# Editing a nanobody against a DUF2267 domain-containing protein

The target was a DUF2267 domain-containing protein from Cyanophyceae.

Target sequence: MADPQELSAQFLTREESIKVDAALLTSQDKFVTRLALYALKSLKQIAQETGAPIENITPQQLSAWIEKDETFKQEIENDATFEDFFTRLVISSLNPLKQVSQAANLPIEDLTVEQVIAWFEKQAKLK

Starting nanobody, numbered sequentially along the chain: QVQLVESGGGLVQPGRSLRLSCAASGYTYSILQMAWYRQAPGKQRELVASIFSDGYTSYADSVKGRFTISRDNGKNTVYLQMNSLKPEDTAVYYCNVNGFGYWGQGTQVTVSS

Folding the sequences together gives this model.
Amino acid sequence: MADPQELSAQFLTREESIKVDAALLTSQDKFVTRLALYALKSLKQIAQETGAPIENITPQQLSAWIEKDETFKQEIENDATFEDFFTRLVISSLNPLKQVSQAANLPIEDLTVEQVIAWFEKQAKLK
Amino acid sequence: QVQLVESGGGLVQPGRSLRLSCAASGYTYSILQMAWYRQAPGKQRELVASIFSDGYTSYADSVKGRFTISRDNGKNTVYLQMNSLKPEDTAVYYCNVNGFGYWGQGTQVTVSS
């Protein structure tokens, strides 16, 4: 079964990864931050391709998008158990995105990489 | 810096029940999925049950219908209700978060006459 932590390097562009790596976060929090940013990027791409607002995109549509993502298709296509696990993990990262949206008083489509990272850093400091 | 504390294991007779608990302390926003794994002596660790933040659950075929994973409202505590226990369920049970590579000491479950 593939390791989602190892795959997280493929979630983001190099520029985005540099921003996450510079954050004052534990490695587990960096992993969750990468998942949330991957979900955000995927939602924006689905919205662009379908013409639908992000709030109308279903978890099923996100799931289908993830299953077609060429970035790591080979790692997950041949392992149905991991594919289901990973897809559900990405879908679950919508919950932090909703909290970032609420805290920033912005719709999800207007969130930036920096705003997501800053939110996670703030939560880590409040602990 | 999620910390996991498993409890609830013990020695029980076949057909009895146990309820395992795992308390995760730290960041509630960073927990997307919680799961129970188990490892019997000489075997590889296997996924037993998962619960995701969207409410989706999954189970290994060997435990479906007998085990139920659940999560505490507003807390990062996950439970595994294990009914109709069999000797084959004997293992150390581990709690895990997000499939991340931290493993605690686990809690021993022994099902024996």

All structures and outcomes described here were predicted by a structural model and, though plausible, have not been verified by measurement.

## Y29F/S30D/S53D

Applied to the starting design, the first parent, Y29F/S30D/S53D gave a large predicted loss. Binder Tyr29 and Ser30 had both hydrogen-bonded to target Asp29, and binder Ser53 to target Ser92. The variant could not be placed reliably, so its contacts were unknown. Removing the tyrosine hydroxyl while bringing a negative charge up to target Asp29 plausibly replaced attraction with repulsion.

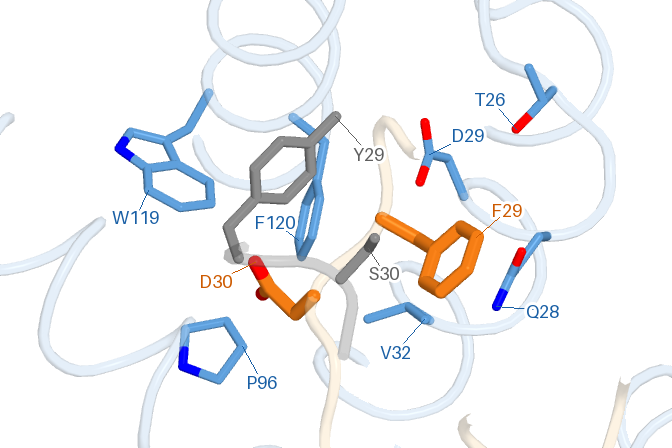
Y29F/S30D overlaid on the parent's pose near target Asp29, Val32 and Phe120, with old side chains gray, new ones orange and target residues blue. These views use one predicted model apiece and draw its polar contacts as dashes; the discussion ignores those that don't recur across predictions.

## L32M/F52E/Y56D

Computed binding went down sharply with L32M/F52E/Y56D, and no dependable complex emerged. In the parent, Leu32 sat among target Val32, Leu89, Ser92, Ser93 and Pro96, while binder Phe52 covered target Phe85, Arg88 and Leu89. Glutamate probably suited that largely nonpolar surface poorly, and an aspartate replacing binder Tyr56 may have repelled its former hydrogen-bond partner, target Asp84.

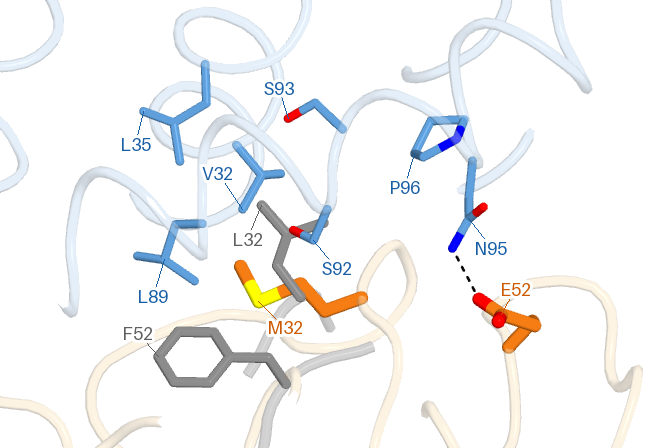
L32M/F52E near target Val32, Leu89 and Pro96.

## Y29F/S53T/F100Y

Y29F/S53T/F100Y produced a large predicted loss, although each edit was conservative. Phenylalanine at binder position 29 could not make the side-chain hydrogen bond to target Asp29. The other edits added a methyl group near target Ser92 and a hydroxyl to the CDR3 ring lying against target Gln5, Ser27 and Gln28. With the variant's placement uncertain, no single cause could be identified.

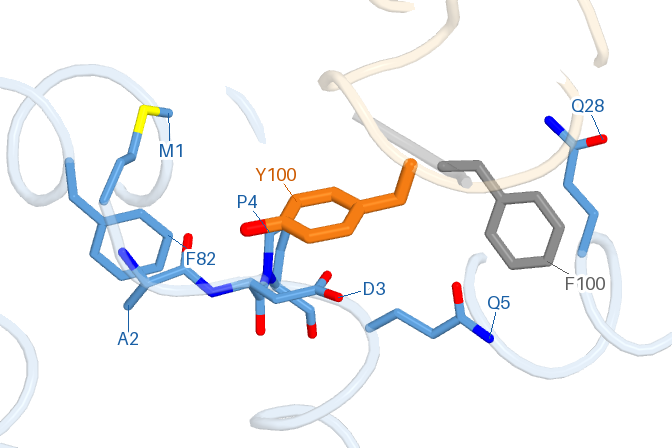
F100Y overlaid on the parent's pose near target Pro4, Gln5 and Gln28.

## Y29Q/D54L/F100Y

With Y29Q/D54L/F100Y, computed binding fell steeply and the binding mode was unresolved. Binder Asp54, in CDR2, had formed a salt bridge with target Arg88, which leucine could not replace. Glutamine at binder position 29 remained polar but lacked the ring that had rested against target Trp119, Phe120 and Gln123. Either change could have contributed.

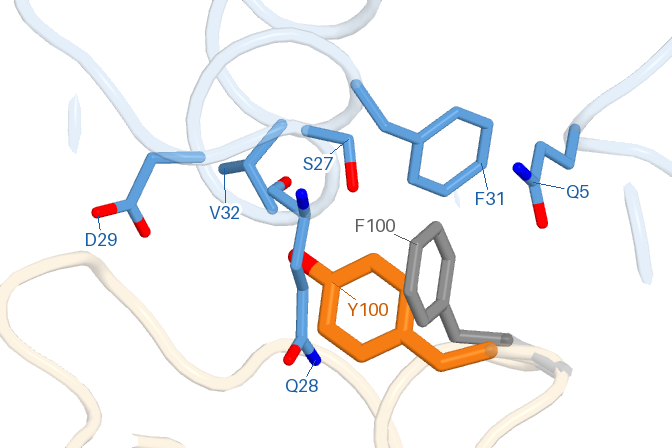
F100Y overlaid on the parent's pose beside target Gln5, Ser27, Gln28 and Phe31.

## S30K/L32W/N98S

A large predicted loss also followed S30K/L32W/N98S. Lysine might in principle have paired with target Asp29, but there was no trustworthy structure to support this. Tryptophan may have been too bulky for the site of binder Leu32 between target Val32 and Leu89. Binder Asn98 had only grazed the target, leaving little direct contact for serine to lose.

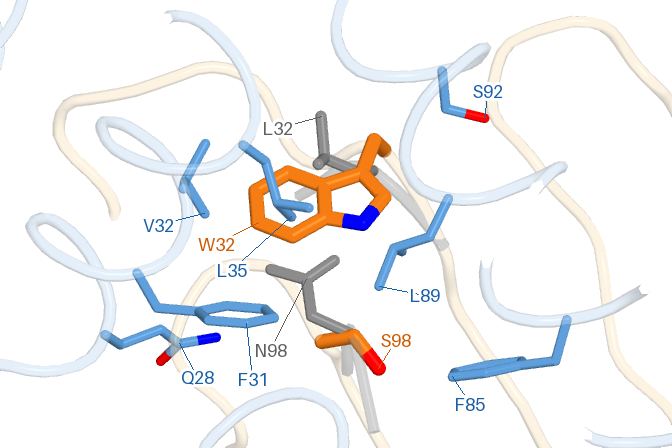
L32W/N98S overlaid on the parent's pose near target Phe31, Val32 and Leu89.

## Y27I/Y56F/N98Q

Y27I/Y56F/N98Q took computed binding far below that of the parent, without a credible arrangement of the two chains. The edits removed the binder Tyr27 ring from beside target Asp29 and Ala124, deleted the hydroxyl that bonded to target Asp84, and lengthened a CDR3 side chain near target Phe31. Their effects could not be separated.

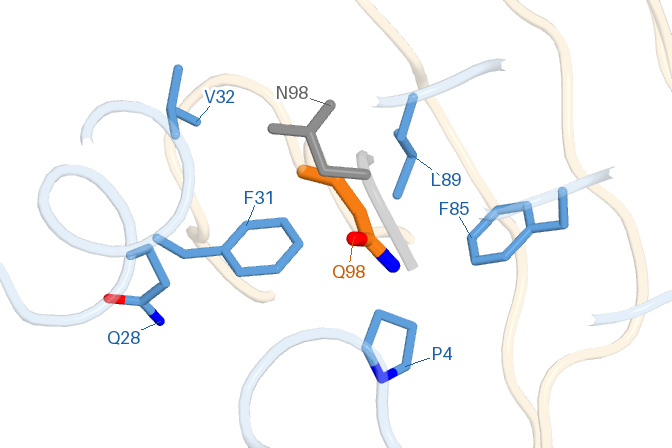
N98Q near target Gln28, Phe31 and Phe85.

## Y29F/Q33E/S58D

The predicted loss for Y29F/Q33E/S58D was again large. Binder Gln33 had contacted target Phe85, whereas binder Ser58 had no consistent partner. A carboxylate beside that aromatic ring, together with the missing hydroxyl at binder position 29, offered a possible explanation, although the new contacts could not be established. The starting design remained the parent.

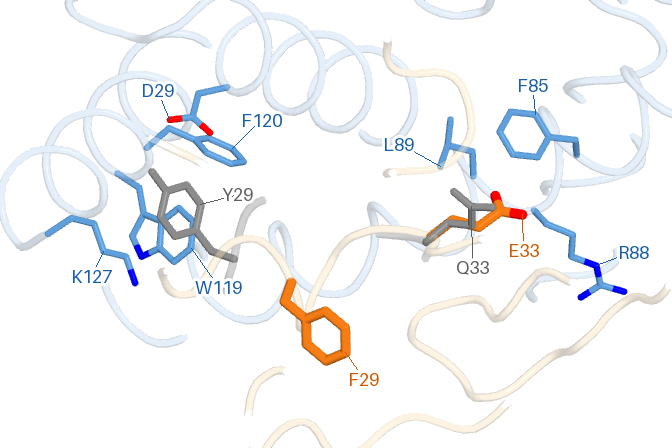
Y29F/Q33E overlaid on the parent's pose near target Asp29, Phe85 and Phe120.

## Y27G/Y29H/Y56H

Computed binding went up with Y27G/Y29H/Y56H, which became the new parent. In CDR1, His29 kept the hydrogen bond to target Asp29 and the contacts with target Phe120 and Gln123, but gave up those with Trp119 and Ala124. Binder Gly27 lost the tyrosine's packing and merely brushed target Gln28. In CDR2, His56 still lay against target Arg88 and now hydrogen-bonded to it instead of Asp84.

Histidine appeared to preserve the useful features of binder Tyr29, a flat ring and a hydrogen-bond donor, in a smaller side chain. Relief of crowding in CDR1 may have helped, but the contacts alone did not explain the gain, and no single edit could be credited.

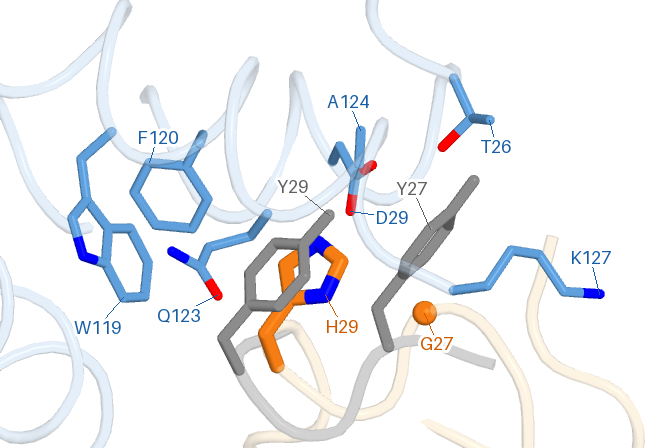
Y27G/Y29H near target Asp29, Phe120, Gln123 and Ala124.

## G27Y/G99F/F100G

Against the new parent, G27Y/G99F/F100G gave a large predicted loss. It restored tyrosine in CDR1 and moved the CDR3 ring back by one position. Binder Phe100 had contacted target Gln5, Ser27, Gln28 and Phe31, while binder Gly99 scarcely reached target Phe85. The modelled complex was too uncertain to show which loop was responsible.

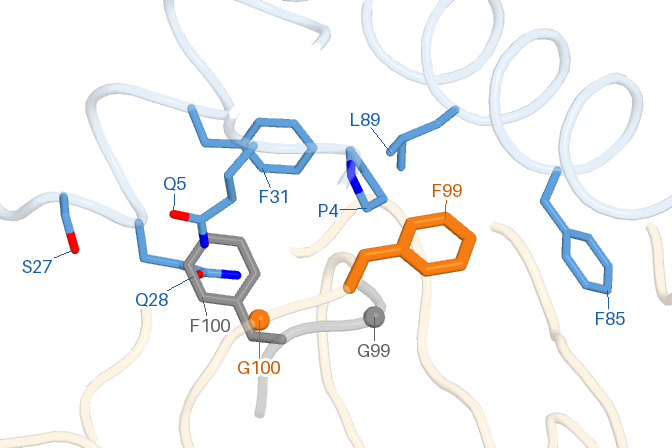
G99F/F100G near target Pro4, Gln5, Phe31 and Phe85.

## L32F/Q33V/G99F

L32F/Q33V/G99F lowered computed binding, despite adding nonpolar contacts. Binder Phe32 retained the leucine's partners and reached target Leu35, binder Val33 touched target Leu89 as well as Phe85, and binder Phe99 met target Pro4, Phe82, Phe85 and Leu89.

Elsewhere, however, binder His29 and Ser30 both lost their hydrogen bonds to target Asp29, and the histidine picked up a contact with target Lys127. The added bulk may have displaced CDR1, at a cost that the extra packing did not repay.

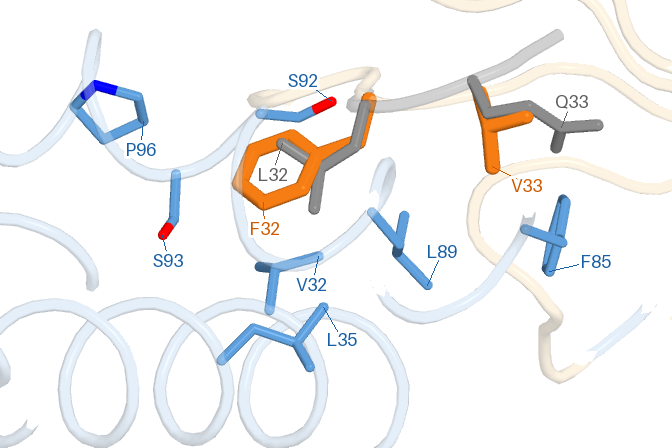
L32F/Q33V near target Val32, Leu35, Phe85 and Leu89.

## H29F/Q33E/H56Y

Computed binding dropped heavily with H29F/Q33E/H56Y, for which no reliable pose was found. Phenylalanine could not reproduce the hydrogen bond from binder His29 to target Asp29, and glutamate introduced charge where binder Gln33 had met target Phe85. Both were plausible liabilities, and they obscured any effect of returning tyrosine to the position beside target Arg88.

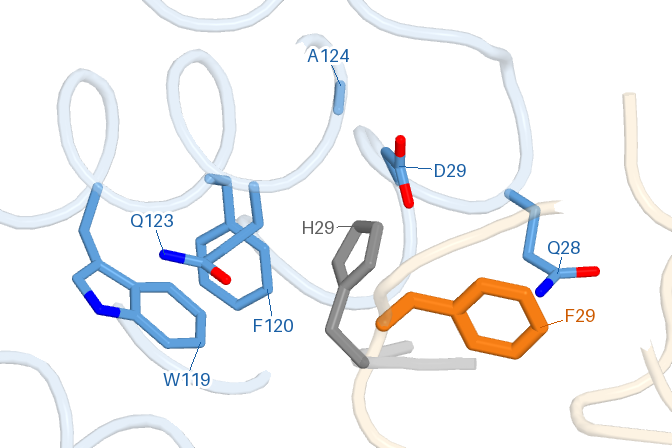
H29F overlaid on the parent's pose near target Asp29, Phe120 and Gln123.

## H29T/Q33Y/H56L

H29T/Q33Y/H56L resulted in a large predicted loss. Binder Thr29 still hydrogen-bonded to target Asp29 and added backbone hydrogen bonds with that residue and target Lys127, while binder Tyr33 contacted target Phe85 and Leu89. Binder Leu56 stayed against target Arg88 but without the hydrogen bond.

Unedited residues also suffered: binder Ser30 lost both target Asp29 and Val32, and binder Leu32 lost target Leu89. This suggested that hydrogen bonding at binder position 29 was insufficient when the rest of CDR1 was disturbed.

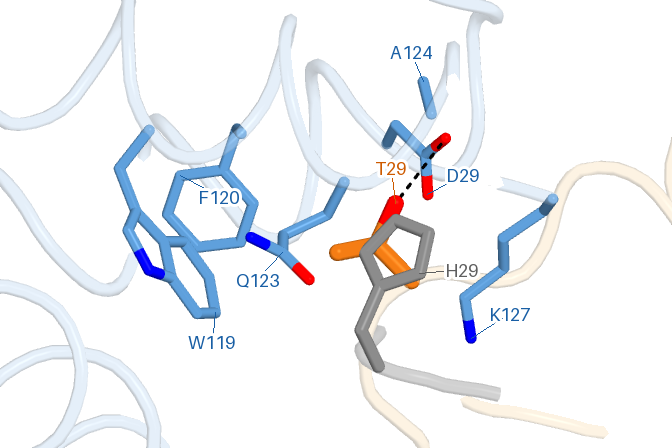
H29T near target Asp29, Phe120, Gln123 and Lys127.

## Q33L/F52V/N98D

For Q33L/F52V/N98D, computed binding went far down and the interface was left undefined. Valine probably covered less of target Phe85, Arg88 and Leu89 than binder Phe52 had, and binder Asp98 would have carried charge toward target Phe31 and Val32. Leucine seemed chemically compatible with target Phe85, but could not be judged separately.

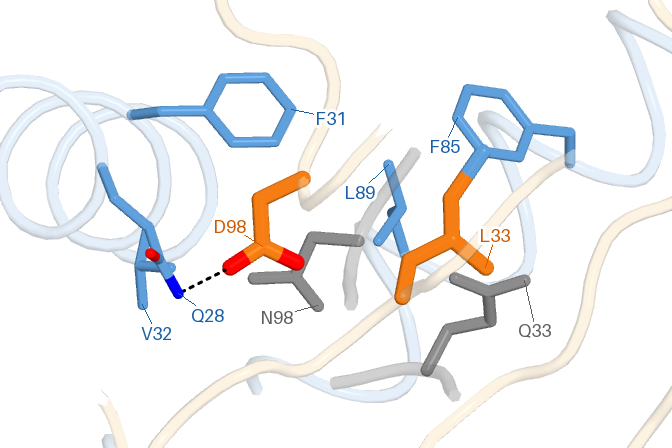
Q33L/N98D near target Phe31, Val32, Phe85 and Leu89.

## H29L/L32F/F52W

A steep predicted loss accompanied H29L/L32F/F52W. Leucine removed a hydrogen-bond donor facing target Asp29, and the other edits enlarged two binder residues that already shared target Leu89. Lost polar contact and overcrowding were reasonable inferences, though the model offered no firm geometry to check them against.

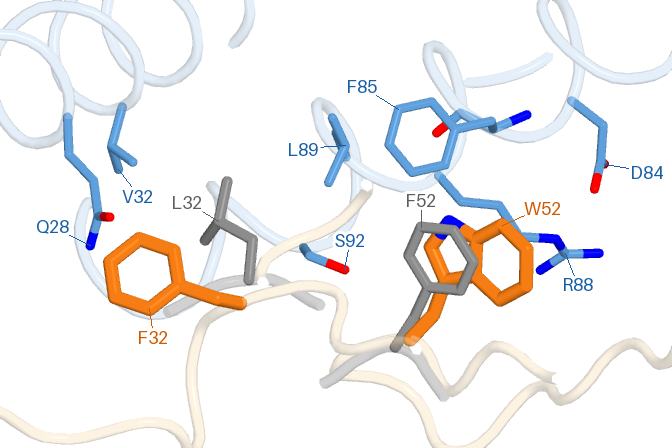
L32F/F52W overlaid on the parent's pose near target Val32, Phe85, Arg88 and Leu89.

## N98R/G99I/F100Y

The CDR3 edits N98R/G99I/F100Y sent computed binding sharply down. In the parent, Asn98 and Gly99 made only glancing contacts, and Phe100 supplied the loop's packing. Enlarging all three, with a positive charge near target Phe31 and Leu89, may have prevented the loop from settling. Its new position could not be determined.

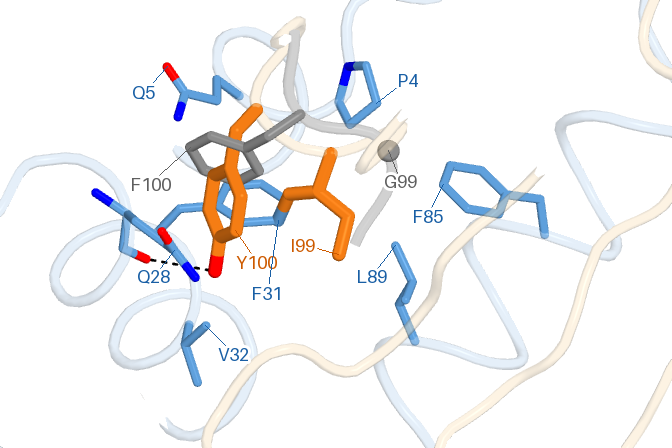
G99I/F100Y near target Gln5, Phe31 and Phe85.

## S53R/V97I/N98D

S53R/V97I/N98D brought a large predicted loss and no convincing complex. All three binder positions had been only lightly engaged in the parent, so broken contacts explained little. Arginine may have been too long for the space beside target Ser92 and Asn95, and aspartate may have been costly to shield from water near target Phe31.

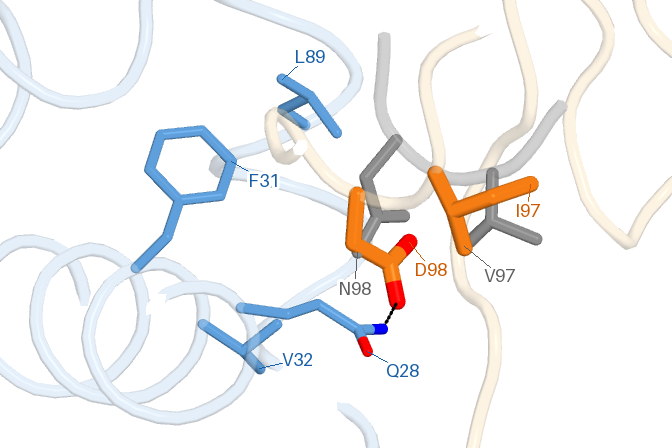
V97I/N98D near target Gln28, Phe31, Val32 and Leu89.

## L32F/Q33R/N98G

Computed binding declined greatly with L32F/Q33R/N98G, and the binder's orientation was uncertain. Binder Leu32 and Gln33 had faced a surface that included target Val32, Phe85 and Leu89. A larger ring and a long cation, close to target Arg88, probably fitted it poorly. Glycine may also have loosened CDR3.

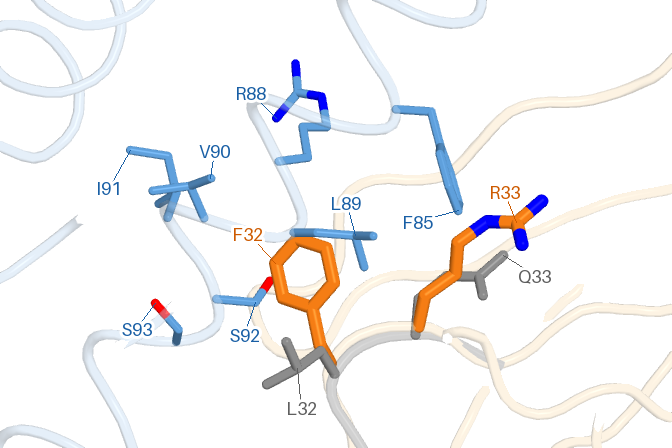
L32F/Q33R overlaid on the parent's pose near target Phe85, Arg88 and Leu89.

## H56Y/G99F/F100G

H56Y/G99F/F100G yielded a predicted gain and was carried forward as the parent. Binder Phe99 lay against target Pro4, Phe85 and Leu89, where glycine had offered almost nothing, while binder Gly100 kept only a faint contact with target Gln5. Binder Tyr56 rested on target Arg88 without the histidine's hydrogen bond. Target Phe85 exchanged its contact with binder Gln33 for contacts with binder Leu47 and Ser58, and binder Asp54 reached target Ile91.

Moving the CDR3 ring from a mostly polar site to a hydrophobic one probably helped, although it was never tested alone. The same move had accompanied a large loss in G27Y/G99F/F100G, which differed only in carrying Tyr27 and His56 instead of Gly27 and Tyr56. The outcome therefore depended on one or both of those binder positions.

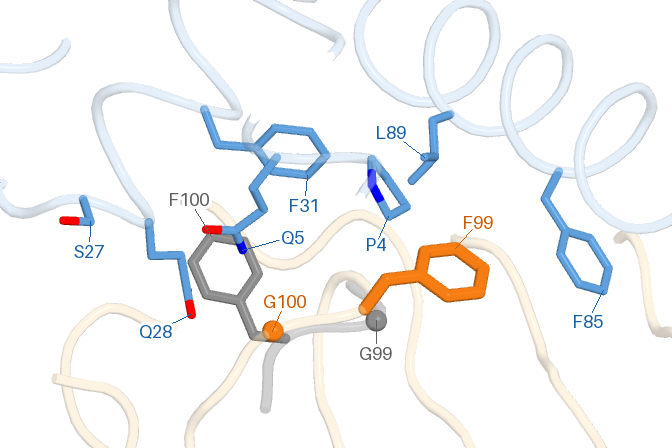
G99F/F100G near target Pro4, Gln5, Phe85 and Leu89.

## F52Q/Y56Q/N98T

With F52Q/Y56Q/N98T, computed binding went down by a wide margin. The glutamines removed both CDR2 rings from around target Arg88, and probably much of the cover over target Phe85 and Leu89. In this parent, Asn98 also contacted target Phe31 and made a backbone hydrogen bond with target Gln5, which the branched threonine might have disturbed. The variant's own contacts could not be assigned.

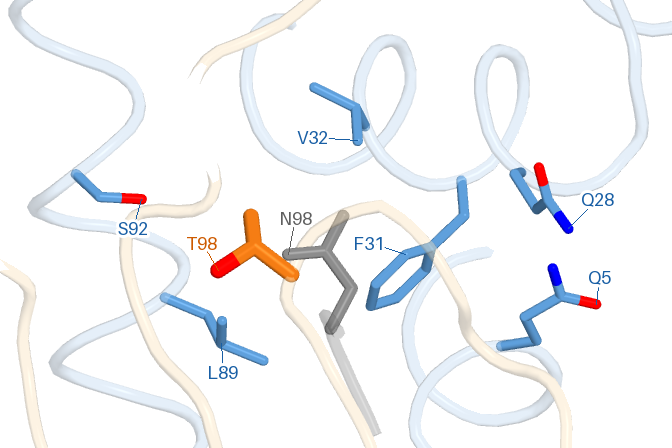
N98T near target Gln5, Gln28 and Phe31.

## The final design and what the predictions favored

The best design overall came from H56Y/G99F/F100G. Because binder position 56 had returned to tyrosine, it differed from the start by Y27G/Y29H/G99F/F100G. Its predicted gain over the start was large, and its interface was modelled with moderate confidence.

Final sequence: QVQLVESGGGLVQPGRSLRLSCAASGGTHSILQMAWYRQAPGKQRELVASIFSDGYTSYADSVKGRFTISRDNGKNTVYLQMNSLKPEDTAVYYCNVNFGGYWGQGTQVTVSS

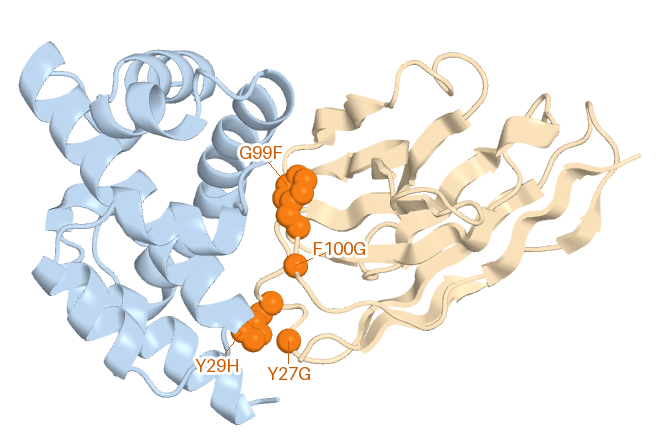
The whole final complex, with the target pale blue, the binder pale orange and side chains that differ from the start as orange spheres.

The predictions favored a binder that combined hydrogen bonds to target Asp29 with nonpolar cover over the helical surface around target Val32, Phe85 and Leu89. In CDR1, this meant a hydrogen-bonding ring such as His29, the small polar Ser30 and the medium-sized aliphatic Leu32, with Gly27 present in both gains. In CDR2, aromatic Phe52 and Tyr56 and acidic Asp54 surrounded target Arg88, while the binder's small Ser53 bonded to target Ser92. In CDR3, neutral Asn98 faced target Gln5 and Phe31, and binder Phe99, followed by glycine, covered target Pro4, Phe85 and Leu89.

The predictions disfavored variants with a purely nonpolar residue at binder position 29, a large ring at 32, a replacement for Phe52, or new charges at 30, 33, 53 or 98. Since every variant combined several edits, these were patterns across combinations rather than isolated effects. Added packing was favored only when the hydrogen bonds from CDR1 to target Asp29 survived alongside it.